# Mutating a minibinder against Bacillus YabA

A phenylalanine on a β-strand of YabA, a Bacillus protein that controls the initiation of DNA replication, lay beneath both a helix and a strand of a 63-residue minibinder. Around it, the site extended along the target's strand and across its neighboring helices. All structures and binding effects described here were computed rather than measured.

Target sequence: MTEQERVIKDVITFAERNEEERMFDNVKSYINKIKRQRDNLRIELKKYQSNEKIAELENEIERLRVSSVFILNEKERKEEIKFKKEHREKCDSGIYHFFEATDLGIAVDVKCRECGVDKDITDYSAW

Starting binder: LSVVLDDDGMIELFLRLNRSEFPGFDDDDLLEVGYLMAADLHARHGRPARVTVEIVDDDDAPN

Co-folded model of the target and the binder:
Amino acid sequence: MTEQERVIKDVITFAERNEEERMFDNVKSYINKIKRQRDNLRIELKKYQSNEKIAELENEIERLRVSSVFILNEKERKEEIKFKKEHREKCDSGIYHFFEATDLGIAVDVKCRECGVDKDITDYSAW
Amino acid sequence: LSVVLDDDGMIELFLRLNRSEFPGFDDDDLLEVGYLMAADLHARHGRPARVTVEIVDDDDAPN
């Protein structure tokens, strides 16, 4: 391996690492933007007394909520809450969340940080 | 916050998210960050992507 090849490889590796950080920043900025838009609409909603304008603003708030992603459906949320409660009480511990994106969908696992027990809470019937 | 890109077979990323660094985010917003990163990494690279999220407070973070 020549020195020039090694330098090129180092530049490519650095660029790839920076790209992941940019993706993280973009996701954070997107979520912040959606939250600010919802907050602004809620403030505007308080200014109006007309049922037509209130309904218009409530619909836009709901559209932004859907756009910011429901990561867990009702069934998955119930299982997450149950798992969190059991391990908070028994292990005095928080949990990890794992999101695995595949061609078929996004799976969700939870794992106790203390005892290491994990559980796949994914509702595959929703796929 | 820790960001690690793993090998060519599966993309693995660990996100340790401190609540104090994300004003206005609740825990669901922080989980959404991990969810969207997994979706984006998979879409971008065409490989399975697994993102682990650990939510911490300043009391949990090392000084």
């Amino acid at each position: 391996m020549t020195e020039q090849e090694r330098v090129i490889k180092d530049v490519i590796t650095f660029a790839e690492r920076n790209e992941e950080e940019r993706m993280f920043d973009n996701v954070k900025s997107y979520i912040n933007k959606i939250k600010r838009q919802r907050d602004n609409l809620r403030i505007e909603l308080k200014k109006y007394q007309s049922n037509e304008k209130i309904a218009e603003l409530e619909n836009e708030i709901e559209r932004l909520r859907v756009s910011s992603v429901f990561i867990l459906n009702e069934k998955e949320r119930k299982e997450e809450i149950k798992f969190k409660k059991e391990h908070r009480e028994k292990c005095d511990s928080g949990i990890y969340h794992f999101f695995e994106a595949t061609d078929l969908g996004i799976a969700v696992d939870v794992k106790c940080r203390e005892c290491g027990v994990d559980k796949d809470i994914t509702d595959y019937s929703a796929w | 916050l820790s960001v690690v890109l793993d090998d060519d077979g599966m993309i693995e990323l660990f996100l340790r998210l401190n609540r104090s660094e994300f004003p206005g985010f609740d825990d669901d917003d922080l989980l959404e960050v991990g969810y969207l990163m997994a979706a984006d990494l998979h879409a971008r690279h065409g490989r399975p992507a697994r993102v682990t999220v650990e939510i911490v407070d300043d009391d949990d973070a090392p000084n």

That phenylalanine was target Phe99. The binder's third strand paired with the target backbone at His97, Phe99 and Ala101, while its helix also covered target Met23, Phe24, Val27 and Ile31. Each mutant was compared with the parent sequence, the best design up to that point. Residues below belong to the binder unless assigned to the target.

## M37R, A49R, V53I and E54D

These mutations made the modelled interaction much weaker, leaving no reliable binding pose. Met37 had rested on target Met23 and Phe24, a hydrophobic surface probably ill suited to arginine. The other three positions lay in the pairing strand, where aspartate would shorten the reach of Glu54 toward its salt-bridge partner, target Arg113.

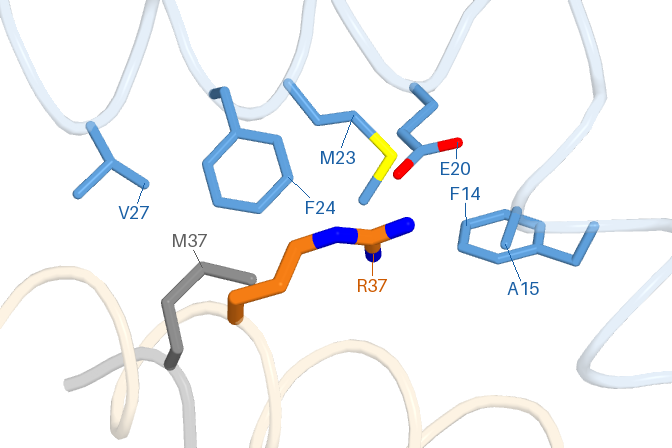
M37R near target Met23, Phe24 and Val27, with the old side chain gray, the new one orange and target residues blue. Each close-up shows one of several predicted models, with close polar atoms joined by dashes; the text follows the consensus of the predictions, so the two can differ.

## E32M, A38W, D40M and R44N

This set of helix mutations was predicted to be severely damaging, and the mutant could not be placed with confidence. Ala38 had sat against target Phe99, where tryptophan may not have fitted. Asparagine also lacked the charge that paired Arg44 with target Glu19.

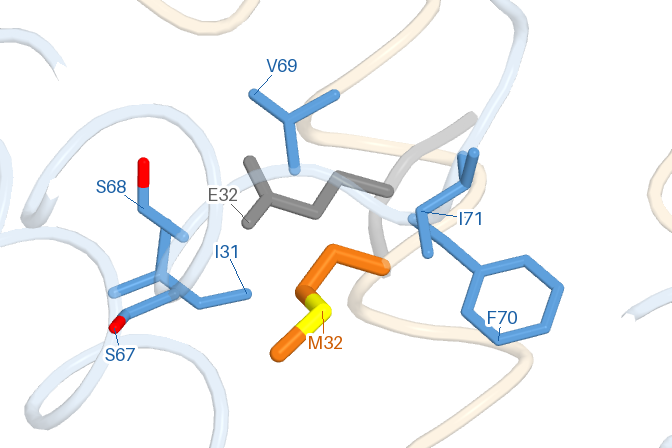
E32M beside target Ile31, Ser68 and Ile71.

## L1M and P48T

With L1M and P48T, the modelled interaction became stronger, and the mutant became the parent sequence. Leu1 had only grazed target Phe24, whereas the flexible methionine lay against both it and target Glu21. Thr48 met target Glu100, replacing proline's faint contact with target Ala101. Either loop mutation could have supplied the gain.

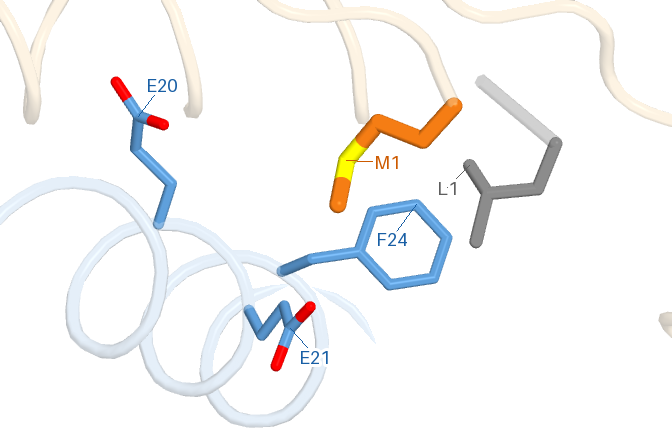
L1M beside target Glu20, Glu21 and Phe24.

## F14R and V33I

The pair was predicted to be tolerated but offered no advantage, so it was not kept. Arg14 gave up the phenylalanine's contact with target Tyr96, suggesting that this aromatic pairing was dispensable. Ile33, one carbon larger than valine, stayed on target Phe24 and Val27 but no longer met target Ile31.

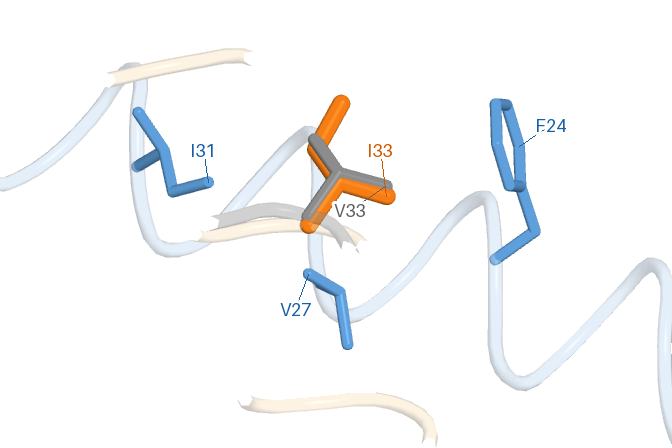
V33I among target Phe24, Val27 and Ile31.

## F25N, G34I and I55F

Here the modelled interaction weakened sharply. The ring of Phe25 had covered target Lys28, Ile31 and Asn32, but the small, polar asparagine merely brushed target Lys35. Ile34 pressed on target Phe99, which glycine had scarcely reached, and Phe55 found no lasting partner. The binder shifted, bringing Asp28 near the like charge of target Glu80.

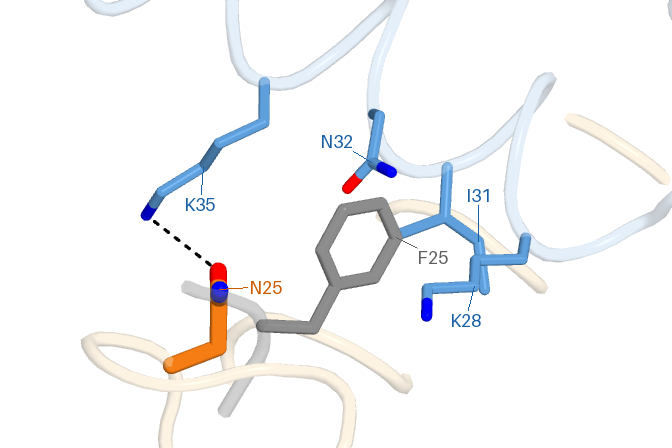
F25N near target Lys28, Ile31, Asn32 and Lys35.

## D7W, Y35L and V53M

The prediction for this mutant was highly damaging, with no dependable pose. Asp7 had made no consistent contact, but Tyr35 had spanned target Ile71, Phe99 and Ile106, a patch leucine might cover less fully. Methionine at 53 also replaced a β-branched residue well suited to a strand.

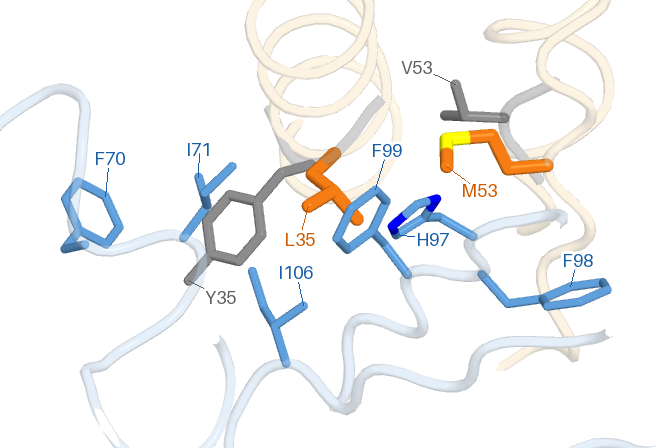
V53M and Y35L laid onto the parent's pose, near target Ile71, His97, Phe99 and Ile106.

## F25W and D40M

These two mutations left the modelled interaction essentially unchanged and were not carried forward. Trp25 retained the phenylalanine's partners, reached target Lys35 and hydrogen-bonded to target Asn32. Met40 settled on target Met23 and Val27, which aspartate had hardly touched. The extra contacts did not translate into a predicted gain.

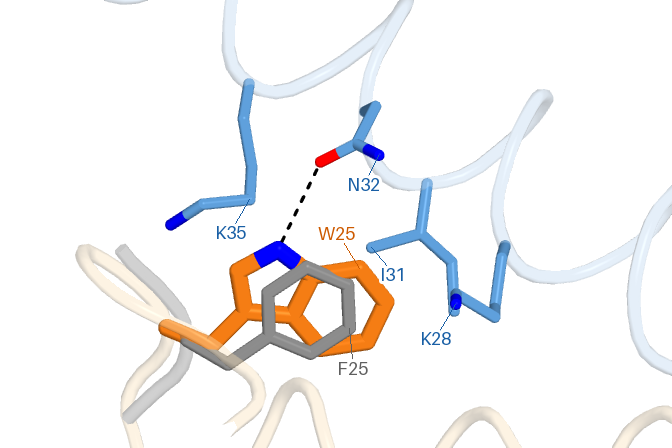
F25W against target Lys28, Ile31, Asn32 and Lys35.

## A38F, L41D and V53F

Together these were predicted to be very damaging, and no credible pose emerged. Ala38 and Val53 had both touched target Phe99, so two new rings may have overcrowded it. L41D also put a charge where leucine had made hydrophobic contact with target Met23.

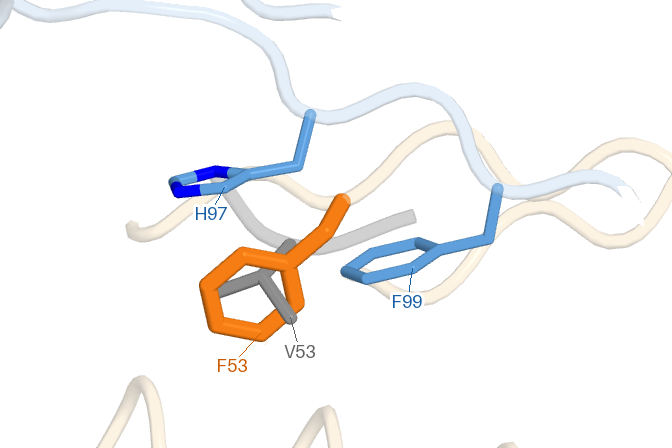
V53F near target His97 and Phe99.

## G34A, L41I and H42A

The modelled interaction was far weaker in this mutant, whose placement was uncertain. His42 had hydrogen-bonded to target Asp103 and the backbone of target Thr102, which a methyl side chain cannot do. Added bulk at 34 near target Phe99, or altered branching at 41 near target Met23, may also have contributed.

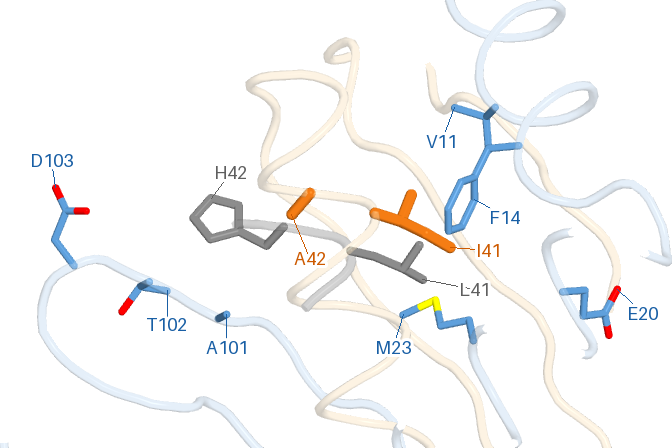
H42A and L41I near target Met23, Ala101, Thr102 and Asp103.

## F25A, L31V, A39G and D40R

This combination was predicted to be damaging. Ala25 lost the ring's packing on the target helix, while Val31 still met target His97 and Phe99, and Arg40 reached target Val27. Gly39 remained marginal to the interface, though glycine tends to destabilize helices. Elsewhere, Ala38 lost contact with target Phe99.

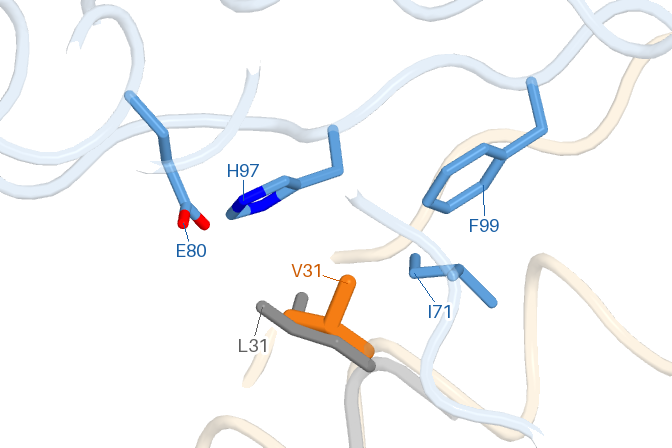
L31V near target Ile71, His97 and Phe99.

## L17V, F22L and V51W

A weaker modelled interaction followed these mutations. The shorter Val17 no longer reached target Phe24, although Leu22 kept its hold there. Trp51 preserved the backbone hydrogen bond and added packing on target Phe99, Ala101 and Ile106, but the binder moved, perhaps to accommodate the large ring.

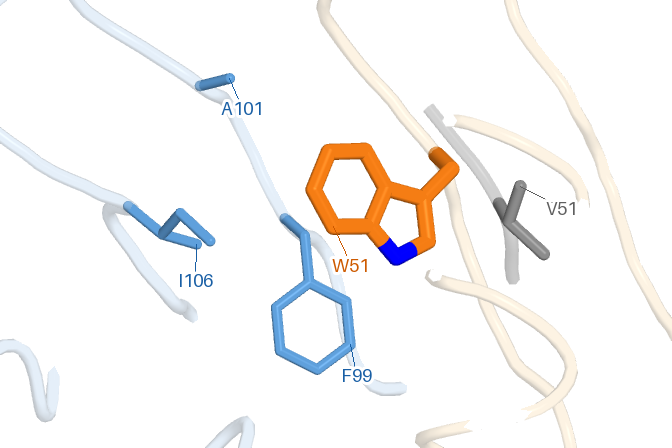
V51W beside target Phe99, Ala101 and Ile106.

## D40M and H45Y

Predicted binding was about the same with this pair, and the parent sequence was retained. Met40 again covered target Met23 and Val27. Tyr45 met target Glu16, whereas histidine had only skimmed target Glu19, but Arg44 lost its packing against that same Glu19. Gains and losses may have balanced.

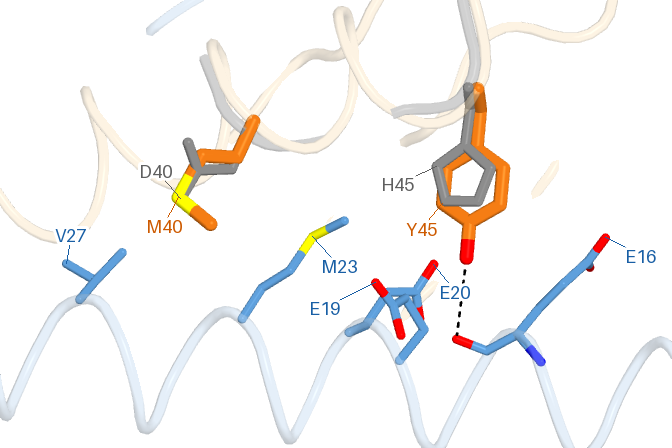
D40M and H45Y near target Glu16, Glu19, Met23 and Val27.

## L5I, F25W and H45Y

The three mutations were predicted to be advantageous and entered the parent sequence. Leu5 had barely reached target Glu16, but Ile5 packed against target Ile8 and Val11. Tyr45 now lay on target Asp10, Val11 and Phe14, and Trp25 again hydrogen-bonded to target Asn32. Val3, Ile11 and Leu41 also joined the patch around target Val11 and Phe14.

Since F25W and H45Y had each appeared in a neutral mutant, L5I or the combination probably allowed this wider hydrophobic coverage.

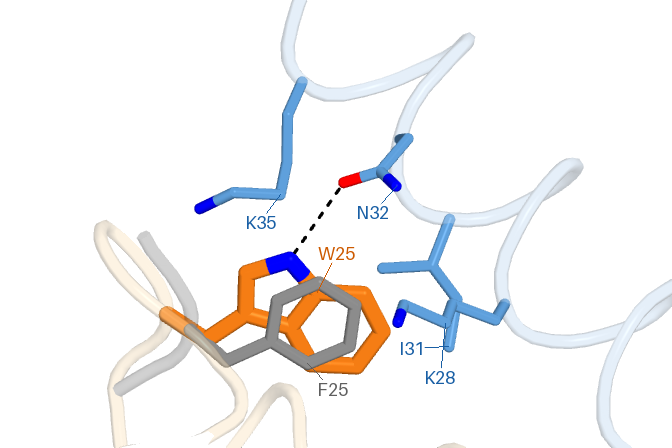
F25W alongside target Lys28, Ile31, Asn32 and Lys35.

## E32D, Y35R and T48N

With these mutations the modelled interaction got weaker. The shorter Asp32 left target Ile31 and Ser68, touching target Val69 and Ile71, and Asn48 moved from target Glu100 to Thr102. Arg35 kept the tyrosine's partners, but its charge plausibly suited that nonpolar patch less well than a ring.

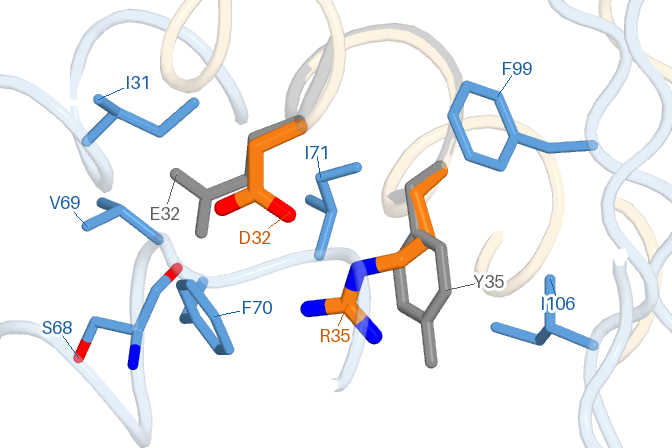
E32D and Y35R near target Ile31, Ser68, Ile71, Phe99 and Ile106.

## S2H, V4T, D40M and A61L

This mutant strengthened the modelled interaction and replaced the parent sequence. Met40 extended the aspartate's contact with target Met23 to target Val27, a reasonable match of nonpolar surfaces. His2 barely touched the target, and positions 4 and 61 had no stable contacts before or after. Because D40M had twice appeared without benefit, the contacts did not fully explain the gain.

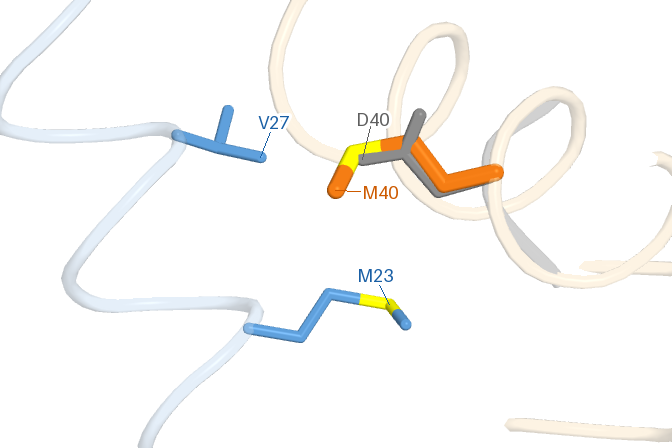
D40M against target Met23 and Val27.

## F22M, W25K and H42N

These mutations were predicted to be strongly damaging. Met22 and Lys25 both touched target Phe24, but the former rings' contacts with target Lys28 disappeared, as did tryptophan's hydrogen bond. Asn42 stayed beside target Ala101 and Thr102 yet formed neither of histidine's hydrogen bonds. The binder shifted, possibly because both ends of the interface had loosened.

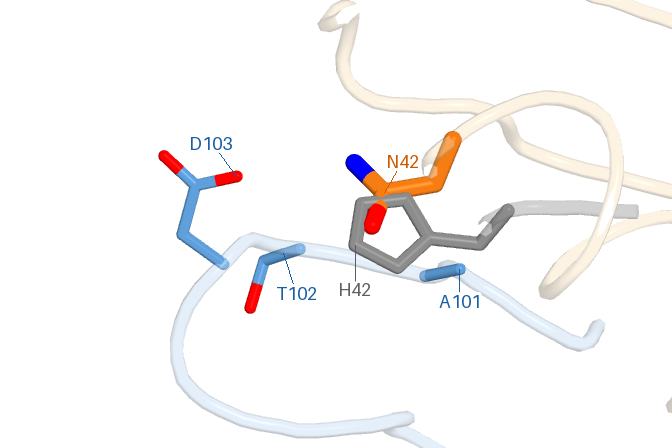
H42N near target Ala101, Thr102 and Asp103.

## I5H and V33L

The modelled interaction weakened with I5H and V33L. His5 hydrogen-bonded to target Glu20 but abandoned target Ile8 and Val11, and Val3 lost its contact with target Phe14 and its backbone hydrogen bond. Leu33 kept valine's partners, target Phe24 and Val27, so lost hydrophobic packing around position 5 seemed the likelier cause.

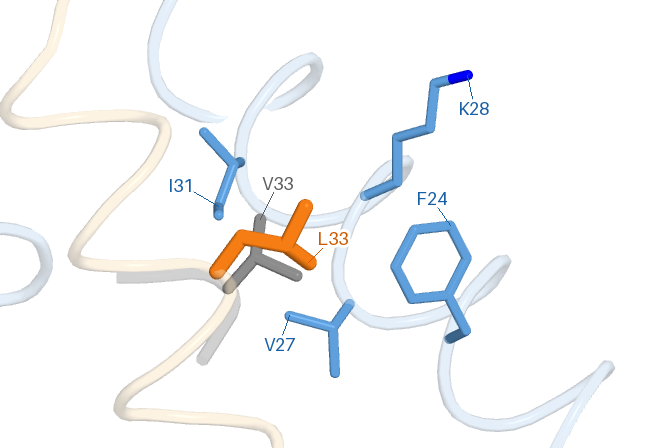
V33L near target Phe24, Val27 and Ile31.

## R44K, R50Y and V51I

A large weakening of the modelled interaction accompanied these mutations. Lys44 still touched target Phe14 but lost the salt bridge to target Glu19. Tyr50 exchanged salt bridges with target Glu100 and Asp109 for a hydrogen bond to Glu100. Ile51 kept the strand pairing, although Ala38 lost contact with target Phe99. The missing charge pairs offered one likely explanation.

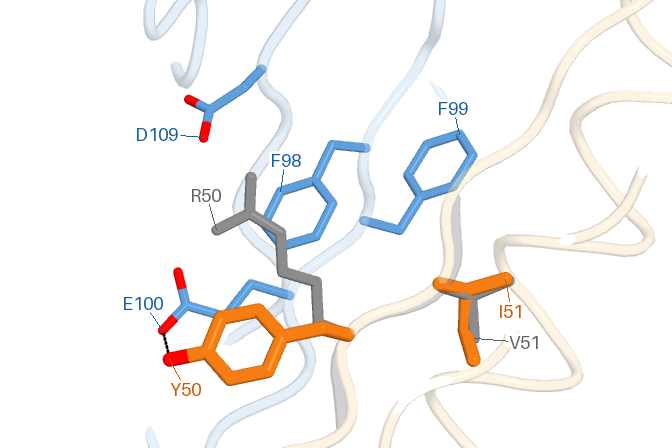
R50Y and V51I near target Phe98, Phe99, Glu100 and Asp109.

## G9K and A38K

The two lysines were predicted to be severely damaging, and no trustworthy pose remained. Gly9 had only grazed target Gln4, though glycine can matter to the fold. Lys38 would bring a long, charged side chain to the spot where alanine had fitted against target Phe99.

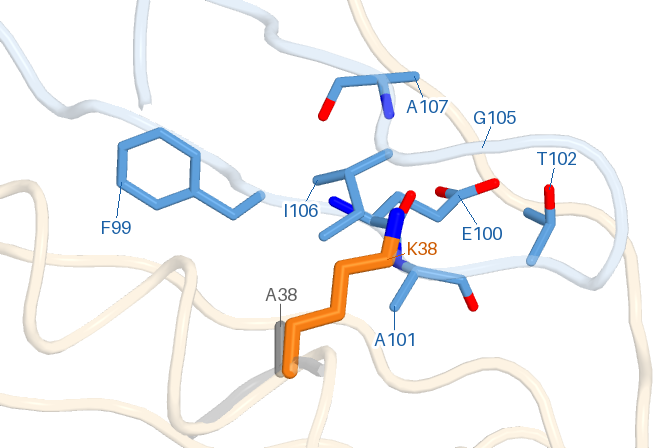
A38K laid onto the parent's pose, near target Phe99, Ala101 and Ile106.

## What the predictions favored

The best design carried L1M, S2H, V4T, L5I, F25W, D40M, H45Y, P48T and A61L. Its interface was confidently modelled, and its predicted interaction was much stronger than that of the starting binder.

Final binder: MHVTIDDDGMIELFLRLNRSEFPGWDDDDLLEVGYLMAAMLHARYGRTARVTVEIVDDDDLPN

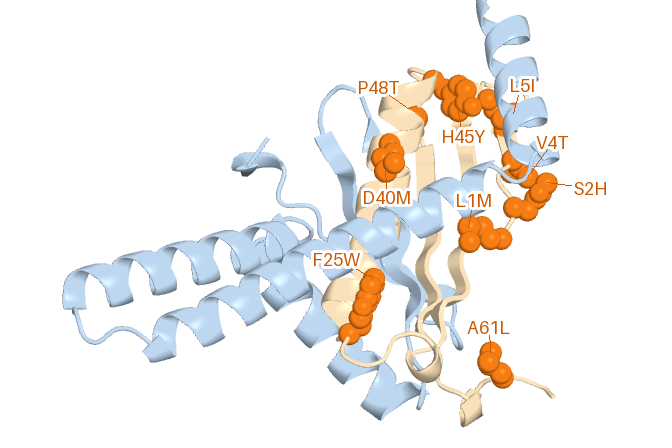
The final complex, with the target pale blue, the binder pale orange and side chains that differ from the start shown as orange spheres.

Because every mutant combined mutations, preferences at single positions remained inferences. Around target Phe99, the predictions favored an intact strand pairing and compact side chains: Gly34, Ala38, Val51 and Val53. Every mutant that enlarged one of these fared worse. Nearby, they favored aromatic Tyr35 and the hydrogen bonds of His42.

On the target's helices, the predictions favored nonpolar residues at 33, 37, 40 and 41, a large ring at 25, and Ile5 and Tyr45 over the patch around target Val11. At the polar margins, they favored keeping Arg44 and Arg50 opposite acidic target residues. The changes to avoid were crowding target Phe99, placing charges on nonpolar patches, and removing the ring at 25 or the polar bonds at 42, 44 and 50.